The target was ribosomal RNA small subunit methyltransferase E from Gloeobacterales, possibly one domain of it: MRAPRLLIEPDQIEGKCAQLTAAQARYLRQVLRLRNGAKVTVANGQGQLWQAVLAGEFLQLAGPIAAEQTELATIATIACAVPKGDRWDWLLQKATELGVGRIVPLIAARSVVRPDAARHRRWQAIVREAAEQSERLILPVIELPADFAAFVATCQDEVRLVCTARGGRPSLLRFLPTPRITLVFGPEGGFEEAEVARARTAGFAECGLGKRILRAETAPLVALSWLAAWDEGLTEDA

The starting binder was a nanobody, numbered sequentially along its chain: EVQLVESGGGVVQPGGSLRLSCVASRILYILYIPAWYRQTPGNQRDWLATIRDERNILYADSVKGRFTVSRDNAKNTVYLQMNSLRPEDTALYYCRDQYFDYWGQGTLVTVSS

Folding the sequences together gives this model.
Amino acid sequence: MRAPRLLIEPDQIEGKCAQLTAAQARYLRQVLRLRNGAKVTVANGQGQLWQAVLAGEFLQLAGPIAAEQTELATIATIACAVPKGDRWDWLLQKATELGVGRIVPLIAARSVVRPDAARHRRWQAIVREAAEQSERLILPVIELPADFAAFVATCQDEVRLVCTARGGRPSLLRFLPTPRITLVFGPEGGFEEAEVARARTAGFAECGLGKRILRAETAPLVALSWLAAWDEGLTEDA
Amino acid sequence: EVQLVESGGGVVQPGGSLRLSCVASRILYILYIPAWYRQTPGNQRDWLATIRDERNILYADSVKGRFTVSRDNAKNTVYLQMNSLRPEDTALYYCRDQYFDYWGQGTLVTVSS
């Protein structure tokens, strides 16, 4: 039987013990029906993994264990206009499963959804749950909503791309390899020409994601899946 | 609190080789996705190589085939083996952990006859 895996906050760790939250303790004992002495694998969301043993309201940590590498070698940021309805939650979950490092909710000129900061804790919970279920070692970051102009002015990744449906743009894959990549996606109505020009002035290039038109919630996932496939292809030839 | 420390820089003739090392100085910090950069005077830092693990390594085109990155997790150390060095490889070489954005102070490599 494989030990269950629990993602905890670093501040839950004191010495060789991790204090469980009430929700975590209920999950281990009532949902998973574990008893004291049961083995649990603990991740801190910062690349560290331990074997641990359930002991009342605590986990007793053993030494660190070798972690299966689940993270992309290229650190990816997606910066996305927020789509309508519940599609944003779905996007957060799937982007996390696909190995995204950082997610930036954008507010652009043609944005229909203009979220406020009050939703941020709920988004963090969605991302955390998806990271735990997908067994990621690093907890991806979901940022507060950002204005498009401010975001593009401060982005410093080596590769910075606006992903558009416009024809004649080079594939995202033409910009690899890179240590860090930022991929920007517009609202359903697209970006204004002035917005694209501003991004270009800030060092962004335009890229394509194939010949078909993709919905706003689909395009970021396609981009992430292409990046993940490229990353995995490196290991086949090594 | 986390410090990355590079070493192994020096002066070498064109065509020569050097091996750089980088180690993290904090007991509980383990290098996660280390990378090497270099900087020439008046320019921004250029990315050279990133290593996740032995099977997933990224190289910039400018150094592919000449430079090899490796890591020794038991020593929490990353290495850059530089072969066939050219005068244009003269630079200050930096170690970085990509995910946590920690940088070393740099080690100078000079390639001259």

The site consisted mostly of target loops, around Gln46–Gln48, Gln69–Thr74, Ile138 and Pro177–Pro179, together with Ile75 and Arg180 in strands and Trp230 and Asp231 in a helix. All structures and binding effects described here were computed from modelled interfaces, not measured.

The first variant, p.Leu58Phe, altered a binder CDR2 residue that packed against the target's Ala73, Pro177, Trp230 and Leu234. It was predicted to be a heavy loss for binding. Phenylalanine exchanged Leu234 for Asp231, and the binder's Asn56 lost a hydrogen bond to that aspartate. The rigid ring probably fitted this hydrophobic patch poorly.

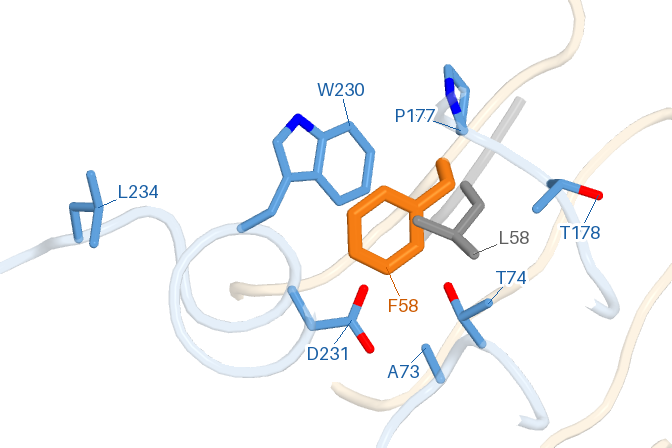
The p.Leu58Phe site near target Ala73, Pro177 and Trp230, with the old side chain gray, the new one orange and target residues blue. Only one of the repeated predictions is pictured each time, with dashes for its possible hydrogen bonds; the text follows the consensus of the predictions, so the two can differ.

Next door, p.Ile57Leu changed a residue that only grazed the target's Leu234. Binding was likely on par with the starting design, still the current lead. Leucine made no lasting contact, suggesting that this position contributed little.

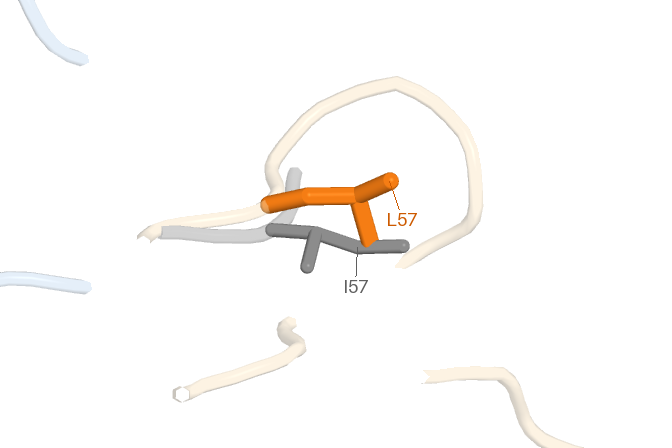
The p.Ile57Leu site, with no target residue close enough to be drawn.

The mutation p.Arg52Lys replaced a CDR2 arginine that lay against the target's Gln69, hydrogen-bonded to the Glu71 backbone and formed a salt bridge with Asp231. The prediction was no gain, no loss. Lysine preserved all three interactions and added Ala73, so either long, positive side chain appeared adequate.

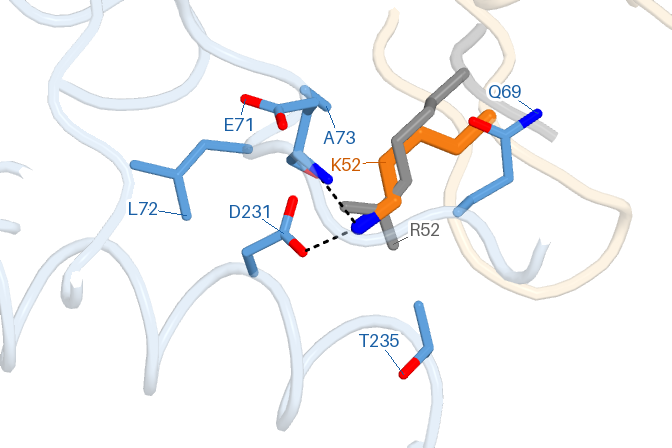
The p.Arg52Lys site with target Gln69, Glu71 and Asp231.

The variant p.Leu58Met returned to the leucine resting on the target's Ala73, Pro177, Trp230 and Leu234. It was predicted to bind better and became the current lead. Methionine kept all but Leu234, its flexible, unbranched chain perhaps settling more easily than leucine or phenylalanine. The binder's Tyr99 switched its hydrogen bond from target Glu71 to the Leu72 backbone, although that had also happened with p.Arg52Lys, without benefit.

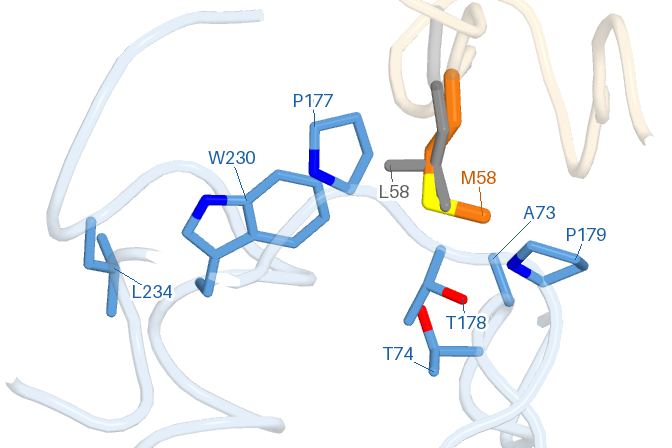
The p.Leu58Met site with target Ala73, Pro177 and Trp230.

In CDR1, p.Leu28Gly removed a side chain that brushed the target's Gln48, Trp50 and Pro64. Given this mutation, the nanobody was expected to bind no differently. Glycine made a backbone hydrogen bond to Gln48, and the leucine seemed dispensable.

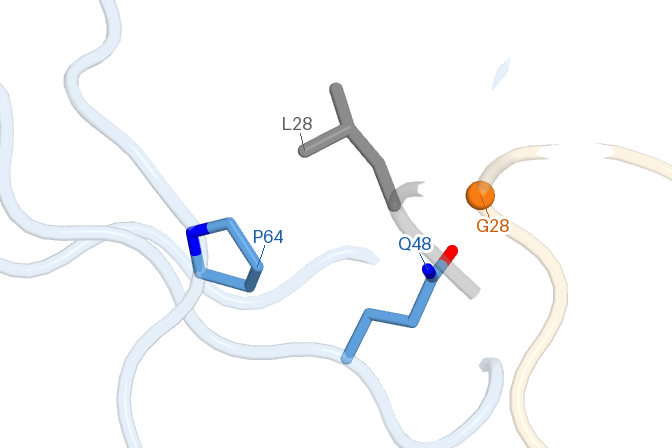
The p.Leu28Gly site with target Gln48 and Pro64.

Also in CDR1, p.Tyr32Trp enlarged a ring that packed against the target's Gly47, Gln69, Glu71, Leu137 and Ile138. It was judged neutral for predicted binding. Tryptophan held no steady contact and the pose shifted, with binder Leu28 reaching target Gly47 and binder Ile30 reaching Gln69. These contacts may have offset the loss.

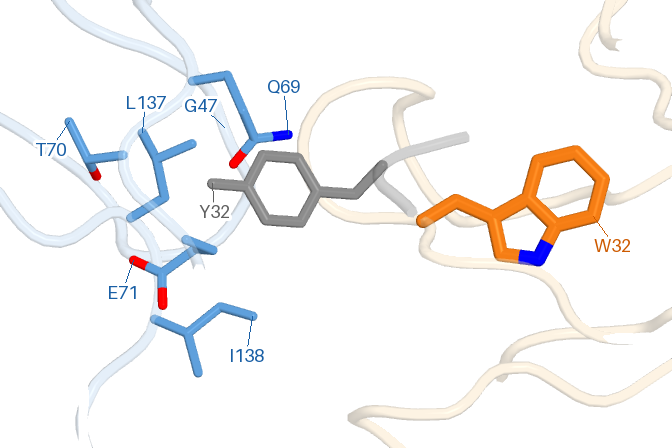
The p.Tyr32Trp site with target Gly47, Glu71 and Ile138.

The combination p.Tyr32Trp + p.Met58Asp + p.Tyr99Leu + p.Phe100Tyr changed the same tyrosine, the methionine on the hydrophobic patch and two CDR3 rings. Tyr99 touched the target's Glu71, Leu72, Ile75 and Ile138, while Phe100 touched Gln46 and Ile138. Binding was likely far looser than the current lead's. The variant could not be placed reliably on the target. Burying aspartate among nonpolar residues was a plausible cause, but was not tested alone.

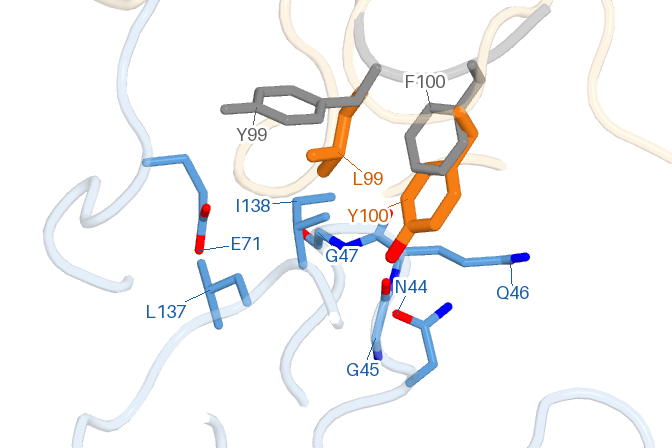
The p.Tyr99Leu and p.Phe100Tyr sites, laid onto the earlier design's pose, with target Gln46, Glu71 and Ile138.

In p.Tyr29His + p.Thr50Gln + p.Arg52Tyr + p.Phe100Ile, the outgoing residues were Tyr29 on the target's Gln48, Thr50 lightly touching Ala73 and Pro179, the salt-bridging Arg52, and Phe100 on Gln46 and Ile138. The prediction was much weaker binding, and the variant was dropped. His29, Gln50 and Tyr52 all made hydrogen bonds, but the salt bridge vanished, Ile100 scarcely reached the target, and binder Met58 left target Trp230. The new polar contacts apparently could not replace the lost charge pairing and packing.

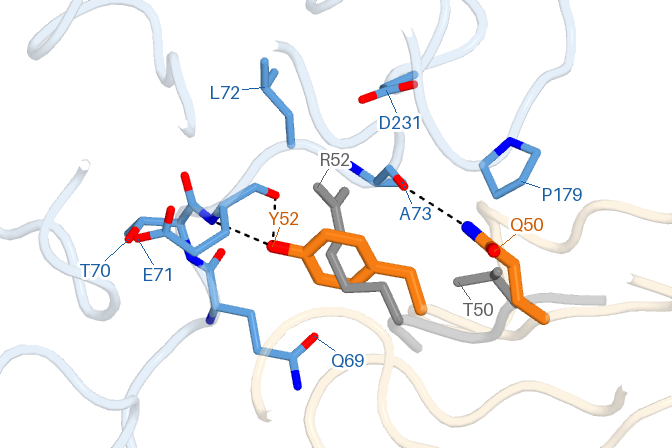
The p.Arg52Tyr and p.Thr50Gln sites with target Glu71, Ala73, Pro179 and Asp231.

The mutation p.Tyr32Val shrank the residue spanning the target's Gly47, Gln69, Glu71, Leu137 and Ile138. This variant was computed to bind better and became the current lead. Valine touched only Gly47, but binder Ile33 gained target Glu71, and binder Leu28 packed against Trp50 and Gly63. A smaller side chain may have let CDR1 settle in a way that neither aromatic allowed.

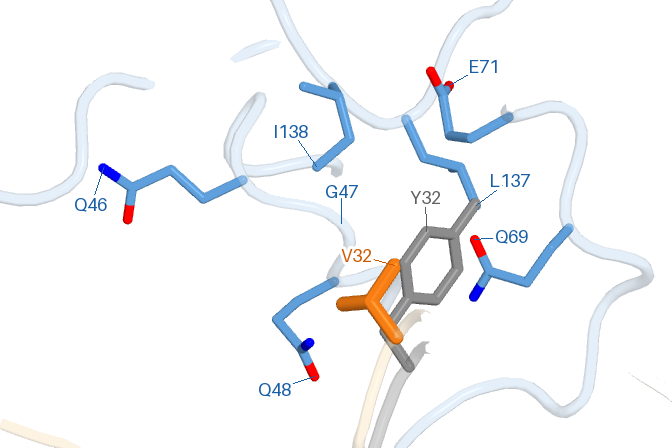
The p.Tyr32Val site with target Gly47, Glu71 and Ile138.

The variant p.Leu28Arg + p.Ile30Pro + p.Ile33Phe + p.Asn56Ala altered Leu28 on the target's Lys16, Trp50 and Gly63, Ile30 with its backbone bond to Gln48, Ile33 on Glu71 and Ala73, and Asn56, hydrogen-bonded to Asp231. With these mutations, the nanobody was expected to bind worse. Phe33 extended to Leu72 and Ile75, but the other three barely reached the target, and binder Tyr99 lost its hold on Glu71 and Leu72. Proline, which lacks a backbone hydrogen to donate, was one suspect among several.

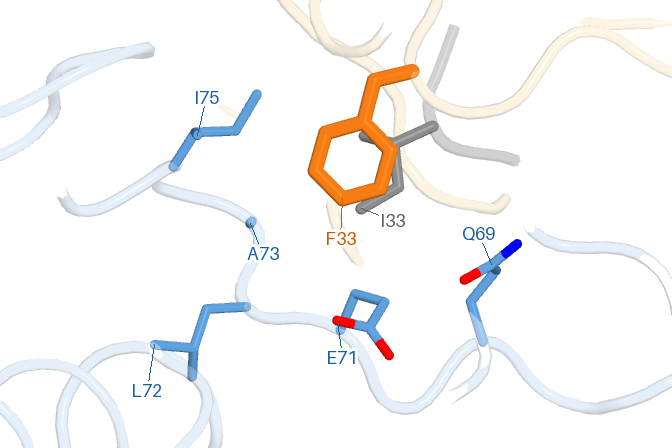
The p.Ile33Phe site with target Glu71, Leu72, Ala73 and Ile75.

The set p.Asn56Gly + p.Tyr59Leu + p.Tyr99Ala + p.Phe100Trp replaced the asparagine bonded to target Asp231, a tyrosine grazing Pro177, and both CDR3 rings beside Ile138. It was rated neutral for predicted binding. Gly56 and Leu59 made only glancing contact, Ala99 retained just Ile138, and Trp100 kept Gln46 and Ile138. The contacts did not readily explain why such losses were tolerated.

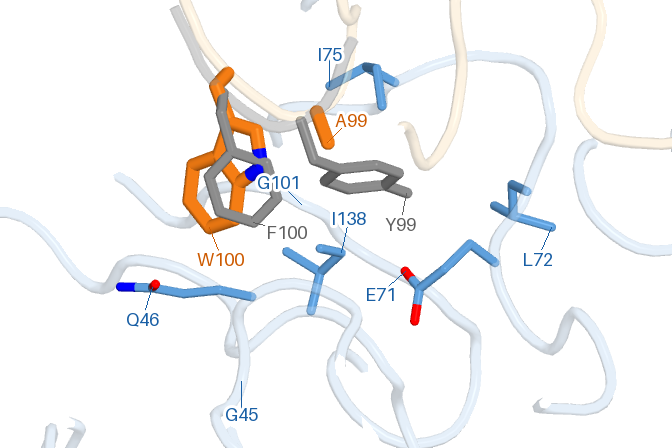
The p.Tyr99Ala and p.Phe100Trp sites with target Gln46, Ile75 and Ile138.

On its own, p.Asn56Thr changed the residue bonded to both the backbone and side chain of target Asp231. Binding was likely level with the current lead's. Threonine merely rested against the aspartate, implying that those hydrogen bonds added little.

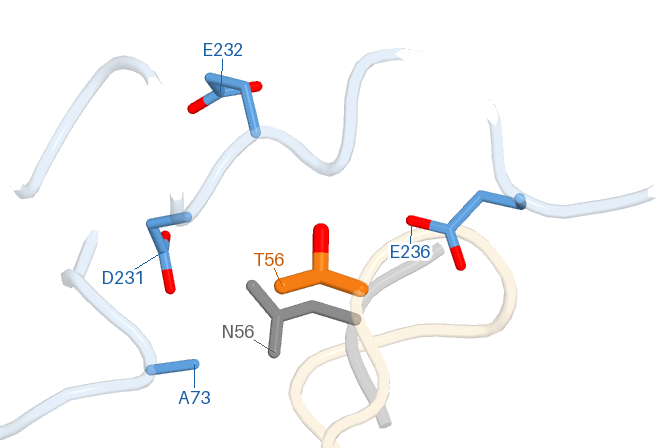
The p.Asn56Thr site with target Ala73 and Asp231.

The variant p.Val32Gln + p.Arg52Ser + p.Asp53Glu + p.Tyr99Asn replaced Val32 on the target's Gly47, Arg52 paired with Asp231, Asp53 near the like-charged Glu68, and Tyr99 on Glu71, Leu72, Ile75 and Ile138. A large loss of binding was predicted, and it was dropped. Gln32 gained hydrogen bonds to Gly47 and Gln69, but Glu53 only skimmed Gln69, Ser52 touched only Ala73, and Asn99 only Ile138. Both variants lacking a positive charge at position 52 had now fared badly, which implicated the salt bridge without isolating it.

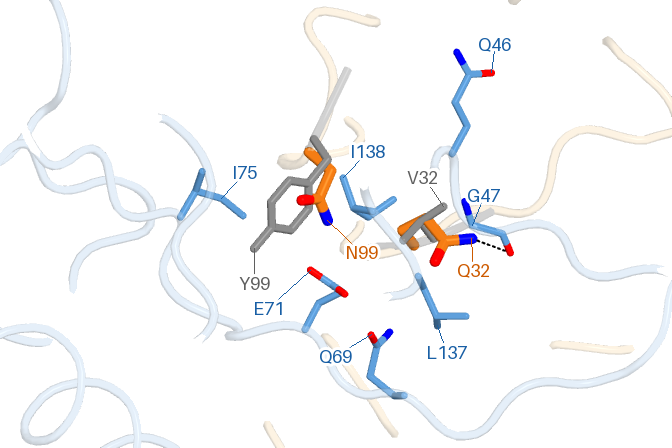
The p.Val32Gln and p.Tyr99Asn sites with target Gly47, Gln69 and Ile138.

The combination p.Leu28Gly + p.Arg52Lys + p.Ile57Lys + p.Phe100Leu changed Leu28 on the target's Lys16, Trp50 and Gly63, the salt-bridging Arg52, Ile57 with no stable partner, and Phe100 on Gln46 and Ile138. It was modelled to bind better and became the current lead. Lys52 kept the salt bridge and also packed against Ala73 and Asp231, Leu100 kept Gln46, and binder Val32 moved onto Gln69 and Ile138. Gly28 hardly touched the target. Lys57 made no steady contact, though its charge may have suited the acidic surface nearby. The first two mutations had been neutral singly in earlier leads, and no one mutation could be credited.

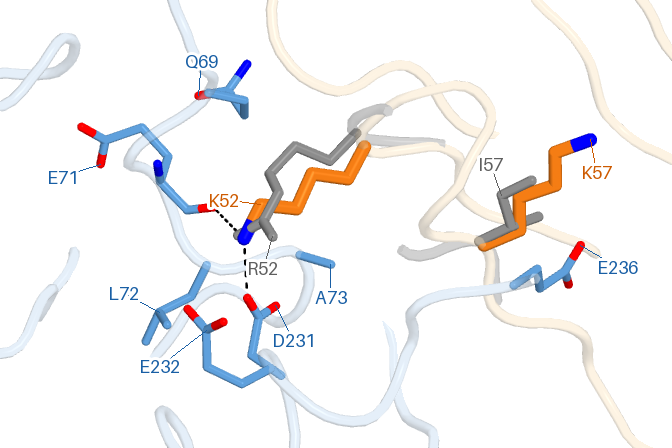
The p.Arg52Lys and p.Ile57Lys sites with target Glu71, Asp231, Glu232 and Glu236.

The mutation p.Tyr99Phe removed the hydroxyl from a residue that packed on the target's Glu71, Ile75 and Ile138 and hydrogen-bonded to the Leu72 backbone. With it, the nanobody was expected to bind worse. Phenylalanine kept the packing and added Gly101, but lost the bond, while binder Ile33 left target Gln69. A ring here seemed to benefit from its polar tip, although alanine had been tolerated alongside other mutations.

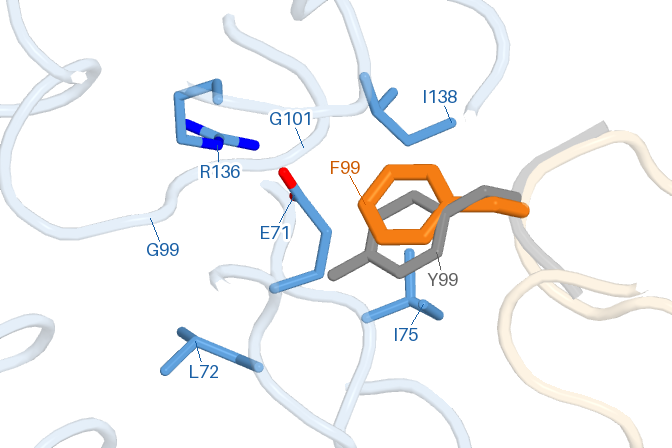
The p.Tyr99Phe site with target Glu71, Leu72, Ile75 and Ile138.

The best design overall was therefore p.Leu28Gly + p.Tyr32Val + p.Arg52Lys + p.Ile57Lys + p.Leu58Met + p.Phe100Leu. It had a confidently modelled interface and was predicted to bind far better than the start.

Its sequence was: EVQLVESGGGVVQPGGSLRLSCVASRIGYILVIPAWYRQTPGNQRDWLATIKDERNKMYADSVKGRFTVSRDNAKNTVYLQMNSLRPEDTALYYCRDQYLDYWGQGTLVTVSS

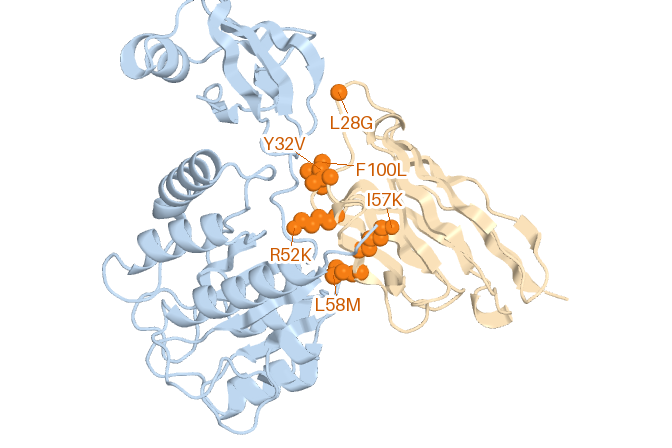
The final complex, with the target pale blue, the binder pale orange and side chains differing from the start as orange spheres.

For this target, the predictions favored flexible, nonpolar methionine at binder position 58 against Ala73, Pro177 and Trp230, and a long positive side chain at 52 to pair with Asp231. They preferred compact valine to an aromatic at 32, and tyrosine to phenylalanine at 99, where the hydroxyl could reach the target's Leu72 backbone. The binder's Ile30, Ile33, Trp47 and Gln98 supplied further packing and backbone hydrogen bonds, though none was varied alone. Positions 28, 56 and 57 appeared tolerant, and 100 accepted leucine or tryptophan in combinations. The clearest changes to avoid were phenylalanine at 58 or 99. On the weaker evidence of combined mutations, the predictions also disfavored aspartate at 58, proline at 30 and loss of the charge at 52.